# Shaping a minibinder for a Paenibacillus DUF6794 domain-containing protein

Target sequence: MVNRKRFSSVEEAADHIIANDIDQSTRDHVLQLDRGELISLHFTLGMYVRNNYEVTITDDDPMFPTHPDDVSFKVLEEIHRKLKSDLYV

Starting binder, 83 residues: SIRMYREFVSKLHIVRDAIEDGINVGGEAILKDPEFEKLKNQVLEIAKIRLTRDDLTDEELEEYMKKLEEIAKKLEKIMEGLQ

A model of the two together, with the target as the first chain:
């Protein structure tokens, strides 16, 4: 079993993925989505995140930990937020 | 109610996992199946409802759970056809 690369926060994971894992076509696609549409990425970029990375959720409840589907969705939200904030001319 | 909402979320995760398992097992063949694509999109629509609405009534939650059960049954039939 291959150990997944680990990030201590959603922001760290998002920064890594933006810098290393997604091409311009993927960035453009993510930018076209609003927040309500990000779930459409669940079985594509979201699945990539779940398969490749272990992401720690700050202040997570150890008795009711955040489900992997929701962890990856938080990463997608952060990627979306950072791409929207990084305007280009 | 909180009990109904938790049950809905649990069923949603189970069906999302089944879709993901279908993709992992069926690969390109299942991704091209139009019935599978339809079921995947229906699950994504329900997932969007969960993420965007905080005002679902117990009646609405039960209705979505019935839809999830129907999706699961159809998905089971598709997976049987692949094996």
């Amino acid at each position: 079993m291959v150990n997944r690369k680990r990030f201590s926060s959603v922001e760290e994971a998002a920064d890594h993925i933006i810098a290393n894992d997604i091409d311009q076509s993927t960035r453009d696609h993510v930018l076209q989505l609003d927040r309500g549409e990000l779930i459409s990425l669940h079985f594509t970029l979201g699945m990539y995140v779940r398969n490749n990375y272990e992401v720690t959720i700050t202040d997570d409840d150890p008795m009711f930990p955040t489900h992997p589907d929701d962890v990856s969705f938080k990463v997608l939200e952060e990627i979306h937020r950072k791409l929207k904030s990084d305007l280009y001319v | 109610s909180i009990r109904m909402y938790r049950e809905f979320v649990s069923k949603l995760h189970i069906v999302r996992d089944a879709i993901e398992d279908g993709i992992n097992v069926g690969g390109e063949a299942i991704l091209k199946d139009p019935e599978f694509e339809k079921l995947k999109n229906q699950v994504l629509e329900i997932a969007k409802i969960r993420l965007t609405r905080d005002d679902l009534t117990d009646e609405e939650l039960e209705e979505y759970m019935k839809k999830l059960e129907e999706i699961a049954k159809k998905l089971e039939k598709i997976m049987e056809g692949l094996q």

The target site combines a hydrophobic patch (Ile39, Phe43, Met47, Phe73) with His42, His67 and the acidic pair Asp69 and Asp70. The binder meets it with helices 1 and 3.

All structures and changes in binding here come from computation, not experiment. Each round makes replacements in the current lead, the best design so far. Residues belong to the binder unless labelled as the target's.

## Round 1

Ile23 touches target Phe43 and Met47, and Leu44 touches target Ile39 and Phe43. What does p.Ile23Phe + p.Leu44Ile do?

Result: Predicted binding is weaker. Both positions keep their partners, and Ile44 adds target Ser40. Side-chain shape may matter, but neither replacement can be blamed alone.

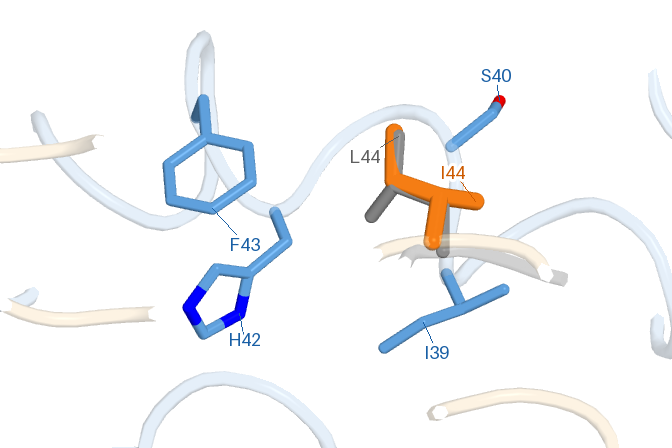
p.Leu44Ile, with the old side chain gray, the new one orange, and target Ile39, Ser40, His42 and Phe43 blue. Only one of the repeated predictions is pictured each time, with dashes for its possible hydrogen bonds; the text goes by what most predictions agree on, which may be fewer bonds.

## Round 2

Lys40 in helix 3 rests against target Phe43, while Glu80 in helix 4 has no steady target contact. How does p.Lys40Met + p.Glu80Lys fare?

Result: This better predicted binder becomes the current lead. Met40 still meets target Phe43, and Lys80 has no steady partner. Uncharged methionine plausibly suits the aromatic ring better, though its contribution is not isolated.

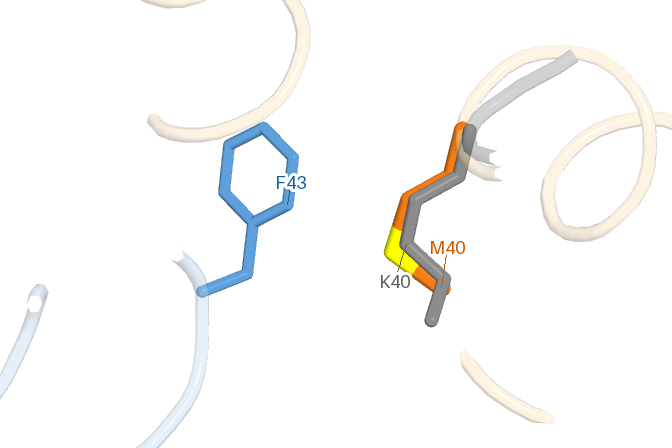
p.Lys40Met beside target Phe43.

## Round 3

Arg16 in helix 1 hydrogen-bonds to target His42 and forms a salt bridge with target Asp69. What follows from p.Arg16Leu?

Result: The replacement is predicted to be advantageous and is kept. Leu16 lies against target His42 and Phe43. Covering these rings probably outweighs the lost polar bonds, for which water competes.

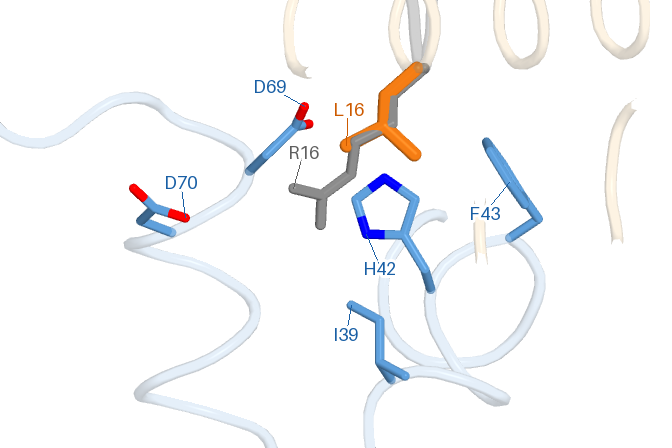
p.Arg16Leu with target His42, Phe43 and Asp69.

## Round 4

Ile2, at the start of helix 1, makes no lasting target contact. Does p.Ile2Pro matter?

Result: It is predicted to be tolerated, and the current lead stands. Pro2 also lacks a partner, and proline is generally least disruptive in a helix's first turn.

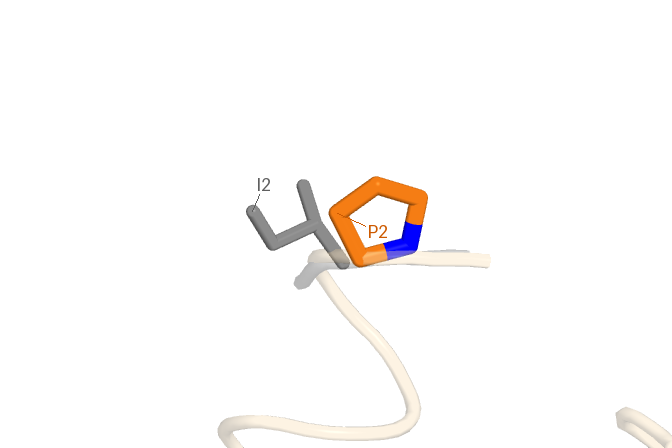
p.Ile2Pro, with no target residue close enough to show.

## Round 5

Ile19 in helix 1 contacts target Phe43. What happens with the smaller p.Ile19Val?

Result: Predicted binding is essentially unchanged, so Ile19 stays. Valine reaches the same ring, suggesting that the extra methyl group is dispensable.

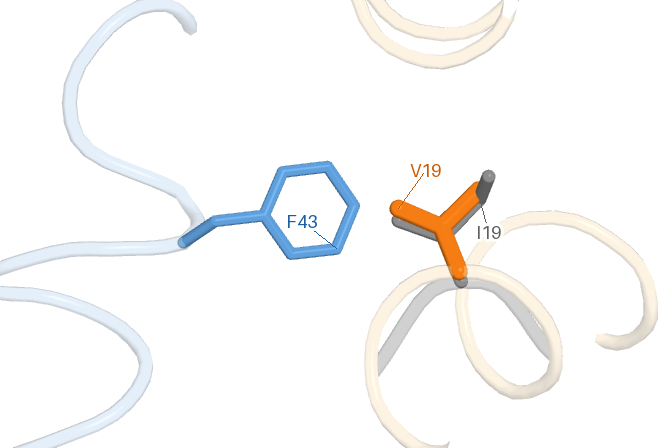
p.Ile19Val next to target Phe43.

## Round 6

What if p.Ile19Leu instead changes the branching of this side chain against target Phe43?

Result: Predicted binding is again similar, and Ile19 remains. Leu19 keeps the contact, while Leu51 gains a backbone hydrogen bond to target Arg35. Position 19 seems to accept several aliphatic shapes.

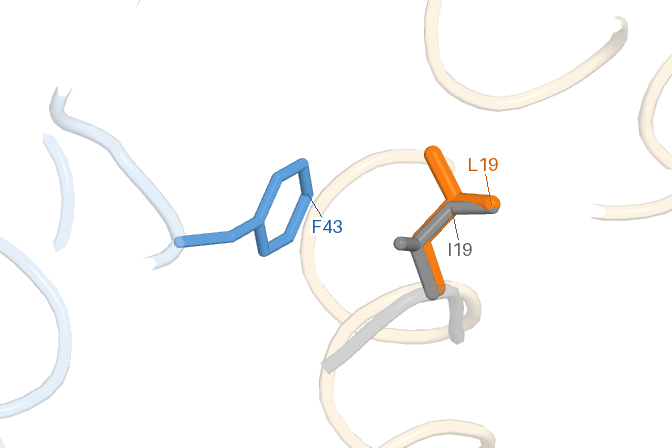
p.Ile19Leu alongside target Phe43.

## Round 7

Asp17 sits near the like-charged target Asp69, and Lys48 lies against target Gly36 and Ile39. How does p.Asp17Leu + p.Lys48Gly compare?

Result: The pair is predicted to be tolerated but is not adopted. Leu17 has no steady partner, and Gly48 only grazes target Ile39. Reduced repulsion might offset lost packing, or both effects may be small.

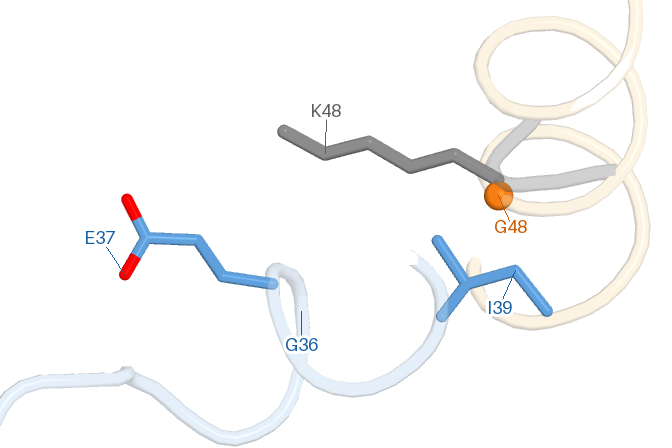
p.Lys48Gly near target Gly36, Glu37 and Ile39.

## Round 8

Glu20 touches target Phe43 and Met47, forms a salt bridge with target Arg50, and lies near target Asp69. Leu51 contacts target Ile39 and Phe73. What does p.Glu20Met + p.Leu51Trp bring?

Result: This is a far poorer predicted binder. Met20 retains only target Met47. Trp51 adds contacts with target Asp69 and Asp70, hydrogen-bonding to the latter, but Leu44 loses target Ile39. The missing salt bridge, crowding by tryptophan, or both could be responsible.

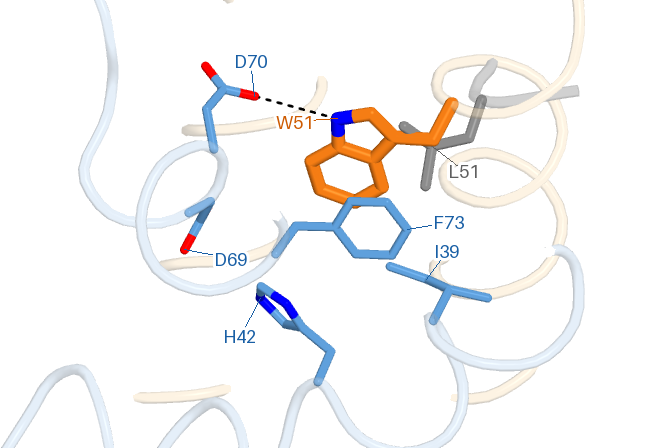
p.Leu51Trp among target Ile39, Asp69, Asp70 and Phe73.

## Round 9

Asn24 brushes target Met47, and the binder's Arg50 forms a salt bridge with target Asp70. What is the effect of p.Asn24Glu + p.Arg50Lys?

Result: Predicted binding holds steady, and neither is kept. Glu24 rests more fully on target Met47. Lys50 preserves the bridge, so either positive side chain appears to serve.

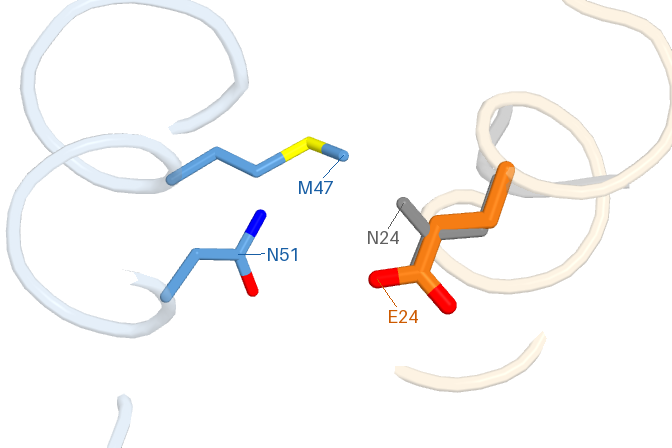
p.Asn24Glu beside target Met47 and Asn51.

## Round 10

Leu44 in helix 3 now contacts target Ile39, His42 and Phe43, while binder Arg50 pairs with target Asp70. How does p.Leu44Lys + p.Arg50Lys fare?

Result: The pair is predicted to be severely damaging. Lys44 keeps only target Phe43, and Lys48 loses target Ile39. Lys50 retains its bridge and was tolerated in round 9, so the likely cause is the charge of Lys44 in a hydrophobic patch.

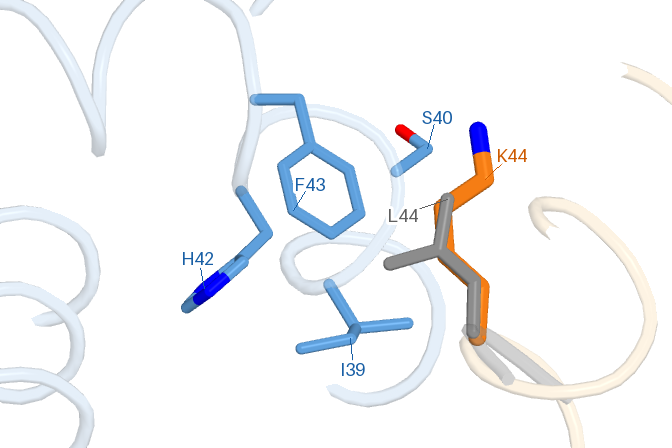
p.Leu44Lys with target Ile39, Ser40, His42 and Phe43.

## Round 11

Leu51 in helix 3 leans on target Ile39 and Phe73. What comes of p.Leu51Glu?

Result: It is predicted to be tolerated, without displacing the current lead. Glu51 keeps target Phe73, loses target Ile39 and approaches the like-charged target Asp70. These contacts do not explain the tolerance.

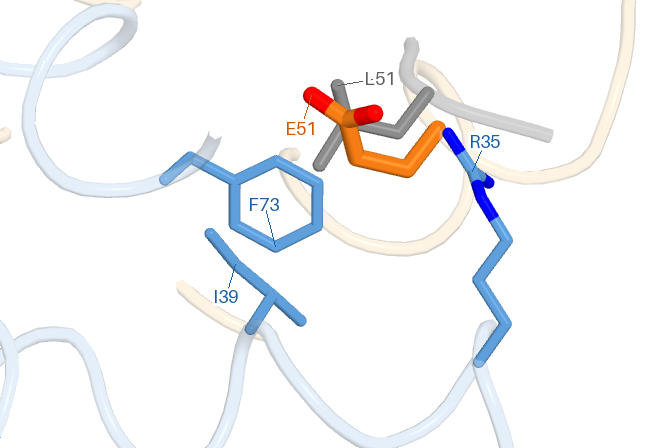
p.Leu51Glu near target Arg35, Ile39 and Phe73.

## Round 12

His13 in helix 1 touches target His67 and hydrogen-bonds to target Asp69 and Asp70; binder Arg50 also pairs with that Asp70. What does p.His13Leu + p.Arg50Tyr do?

Result: Predicted binding is much weaker. Leu13 retains only target His67, and Tyr50 hardly reaches target Asp70. Arg6 and Leu16 also lose target Phe64 and His42, respectively. Depriving the acidic pair of polar partners probably hurts, though each replacement's share is unknown.

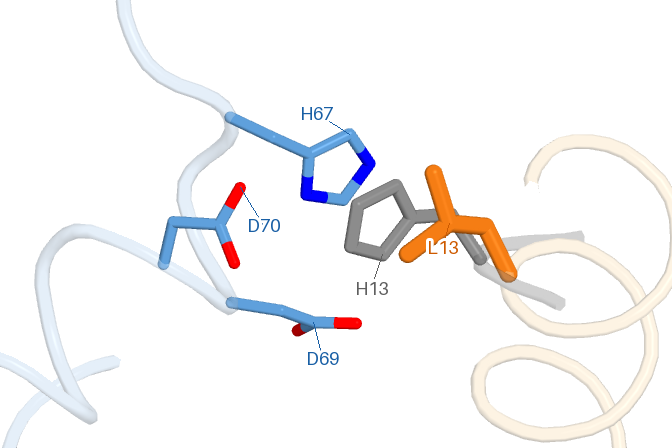
p.His13Leu with target His67, Asp69 and Asp70.

## Round 13

Asp17 in helix 1 still lies near target Asp69, and Gly81 in helix 4 lacks steady target contact. How does p.Asp17Gly + p.Gly81Lys compare?

Result: Predicted binding is stronger, and both enter the current lead. Neither new residue has a steady partner, and His13 loses its hydrogen bond to target Asp69. Less repulsion may help, yet round 7 also removed Asp17 without a net gain. Gly48 may have masked a benefit there, or Lys81 may contribute here, perhaps by stabilizing its helix.

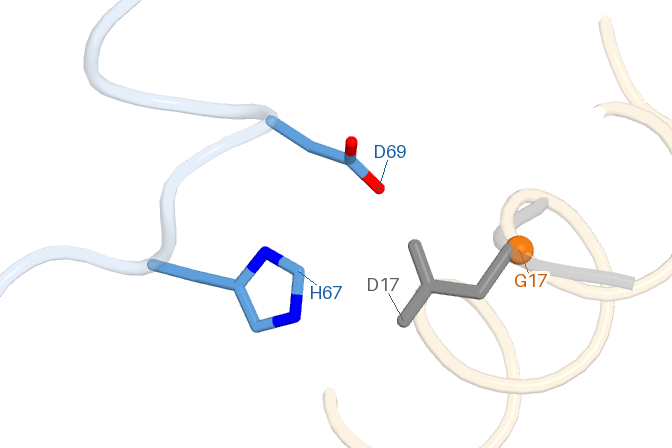
p.Asp17Gly near target His67 and Asp69.

## Round 14

Thr52 in helix 3 grazes target Gly36. Does p.Thr52Ile change anything?

Result: Predicted binding is about the same, so Thr52 stays. Ile52 makes no lasting contact, suggesting a peripheral position.

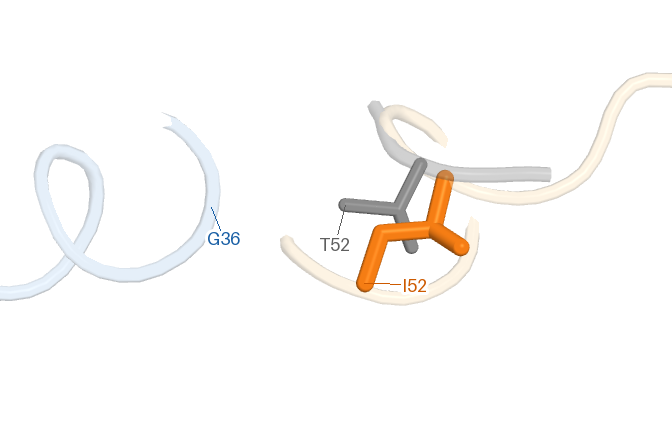
p.Thr52Ile beside target Gly36.

## Round 15

Arg6 in helix 1 rests on target Phe64. What happens with p.Arg6Val?

Result: The replacement is predicted to be tolerated but is not carried forward. The shorter valine loses the contact, which apparently contributes little.

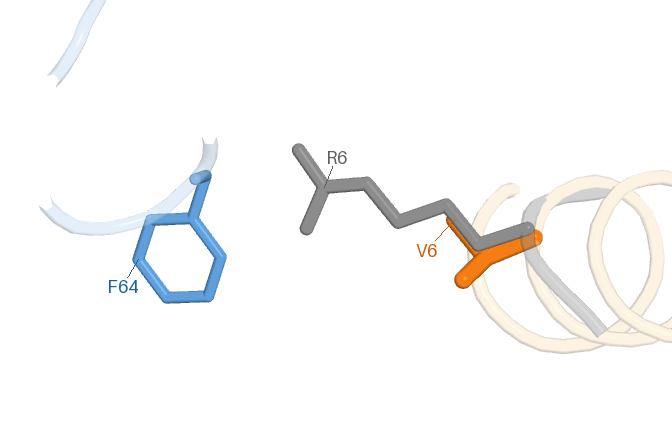
p.Arg6Val with target Phe64.

## Round 16

Asn24 lightly touches target Met47, while Thr57, in a loop, has no steady partner. What follows from p.Asn24Glu + p.Thr57Ser?

Result: Predicted binding scarcely moves, and the current lead stands. Glu24 skims target Met47 and Asn51, and Ser57 stays unengaged. Both probably lie outside the interface core.

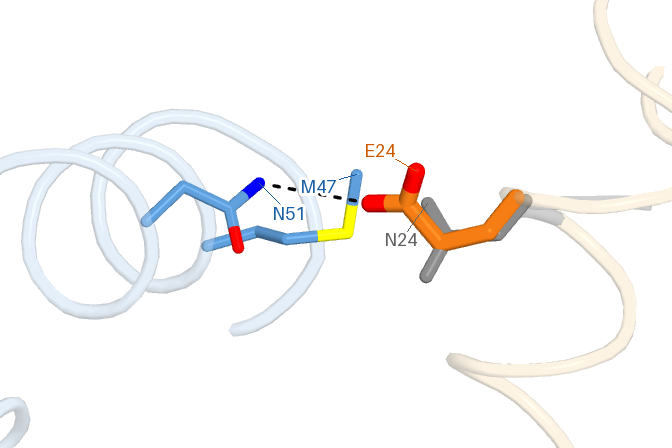
p.Asn24Glu near target Met47 and Asn51.

## Round 17

Leu16 contacts target His42 and Phe43, and Lys48 contacts target Gly36 and Ile39. How does p.Leu16Asn + p.Lys48Trp fare?

Result: The design is a poorer predicted binder. Trp48 keeps both partners and hydrogen-bonds to the backbone of target Gly36. Among other shifts, Asn16 loses target His42 and Glu20 loses target Phe43. Reduced hydrophobic packing at position 16 would fit round 3, but tryptophan's bulk may also count.

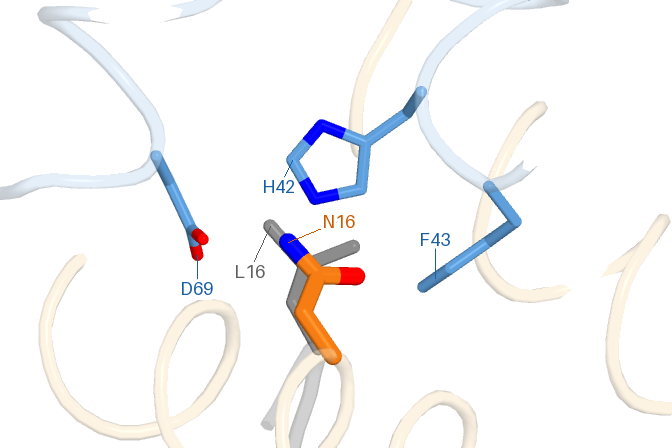
p.Leu16Asn with target His42, Phe43 and Asp69.

## The resulting design

The best design, from round 13, carries p.Arg16Leu + p.Asp17Gly + p.Lys40Met + p.Glu80Lys + p.Gly81Lys and is a far better predicted binder than the start.

Final sequence: SIRMYREFVSKLHIVLGAIEDGINVGGEAILKDPEFEKLMNQVLEIAKIRLTRDDLTDEELEEYMKKLEEIAKKLEKIMKKLQ

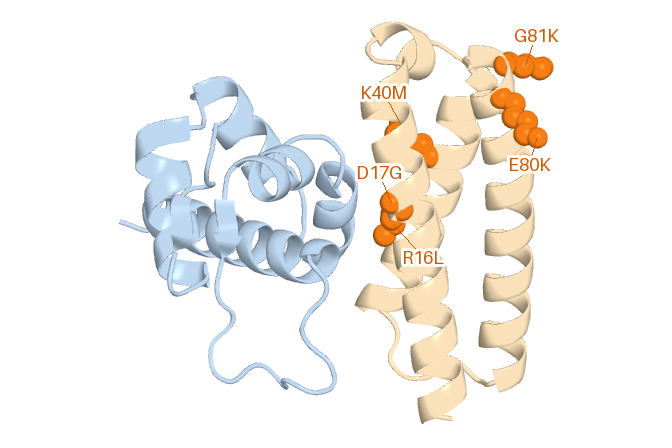
The final complex, with the target pale blue, the binder pale orange and side chains that differ from the start as orange spheres.

## What this target wants

The predictions favor hydrophobic side chains around target Ile39, His42 and Phe43: leucine at binder positions 16 and 44, an aliphatic residue at 19, and probably Ile23 and Met40. Only Leu16 shows a benefit in isolation.

They also favor polar partners for the target's charges: His13 and a positive residue at 50 facing target Asp69 and Asp70, possibly no acid at 17, and possibly Glu20 facing target Arg50. Positions 2, 6, 24, 52 and 57 appear permissive, and 51 accepts glutamate.

The predictions argue against lysine at 44, polar side chains at 16, and removing both partners of the acidic pair. Every design adding a large aromatic at the interface has weaker predicted binding, although each also carries a second replacement.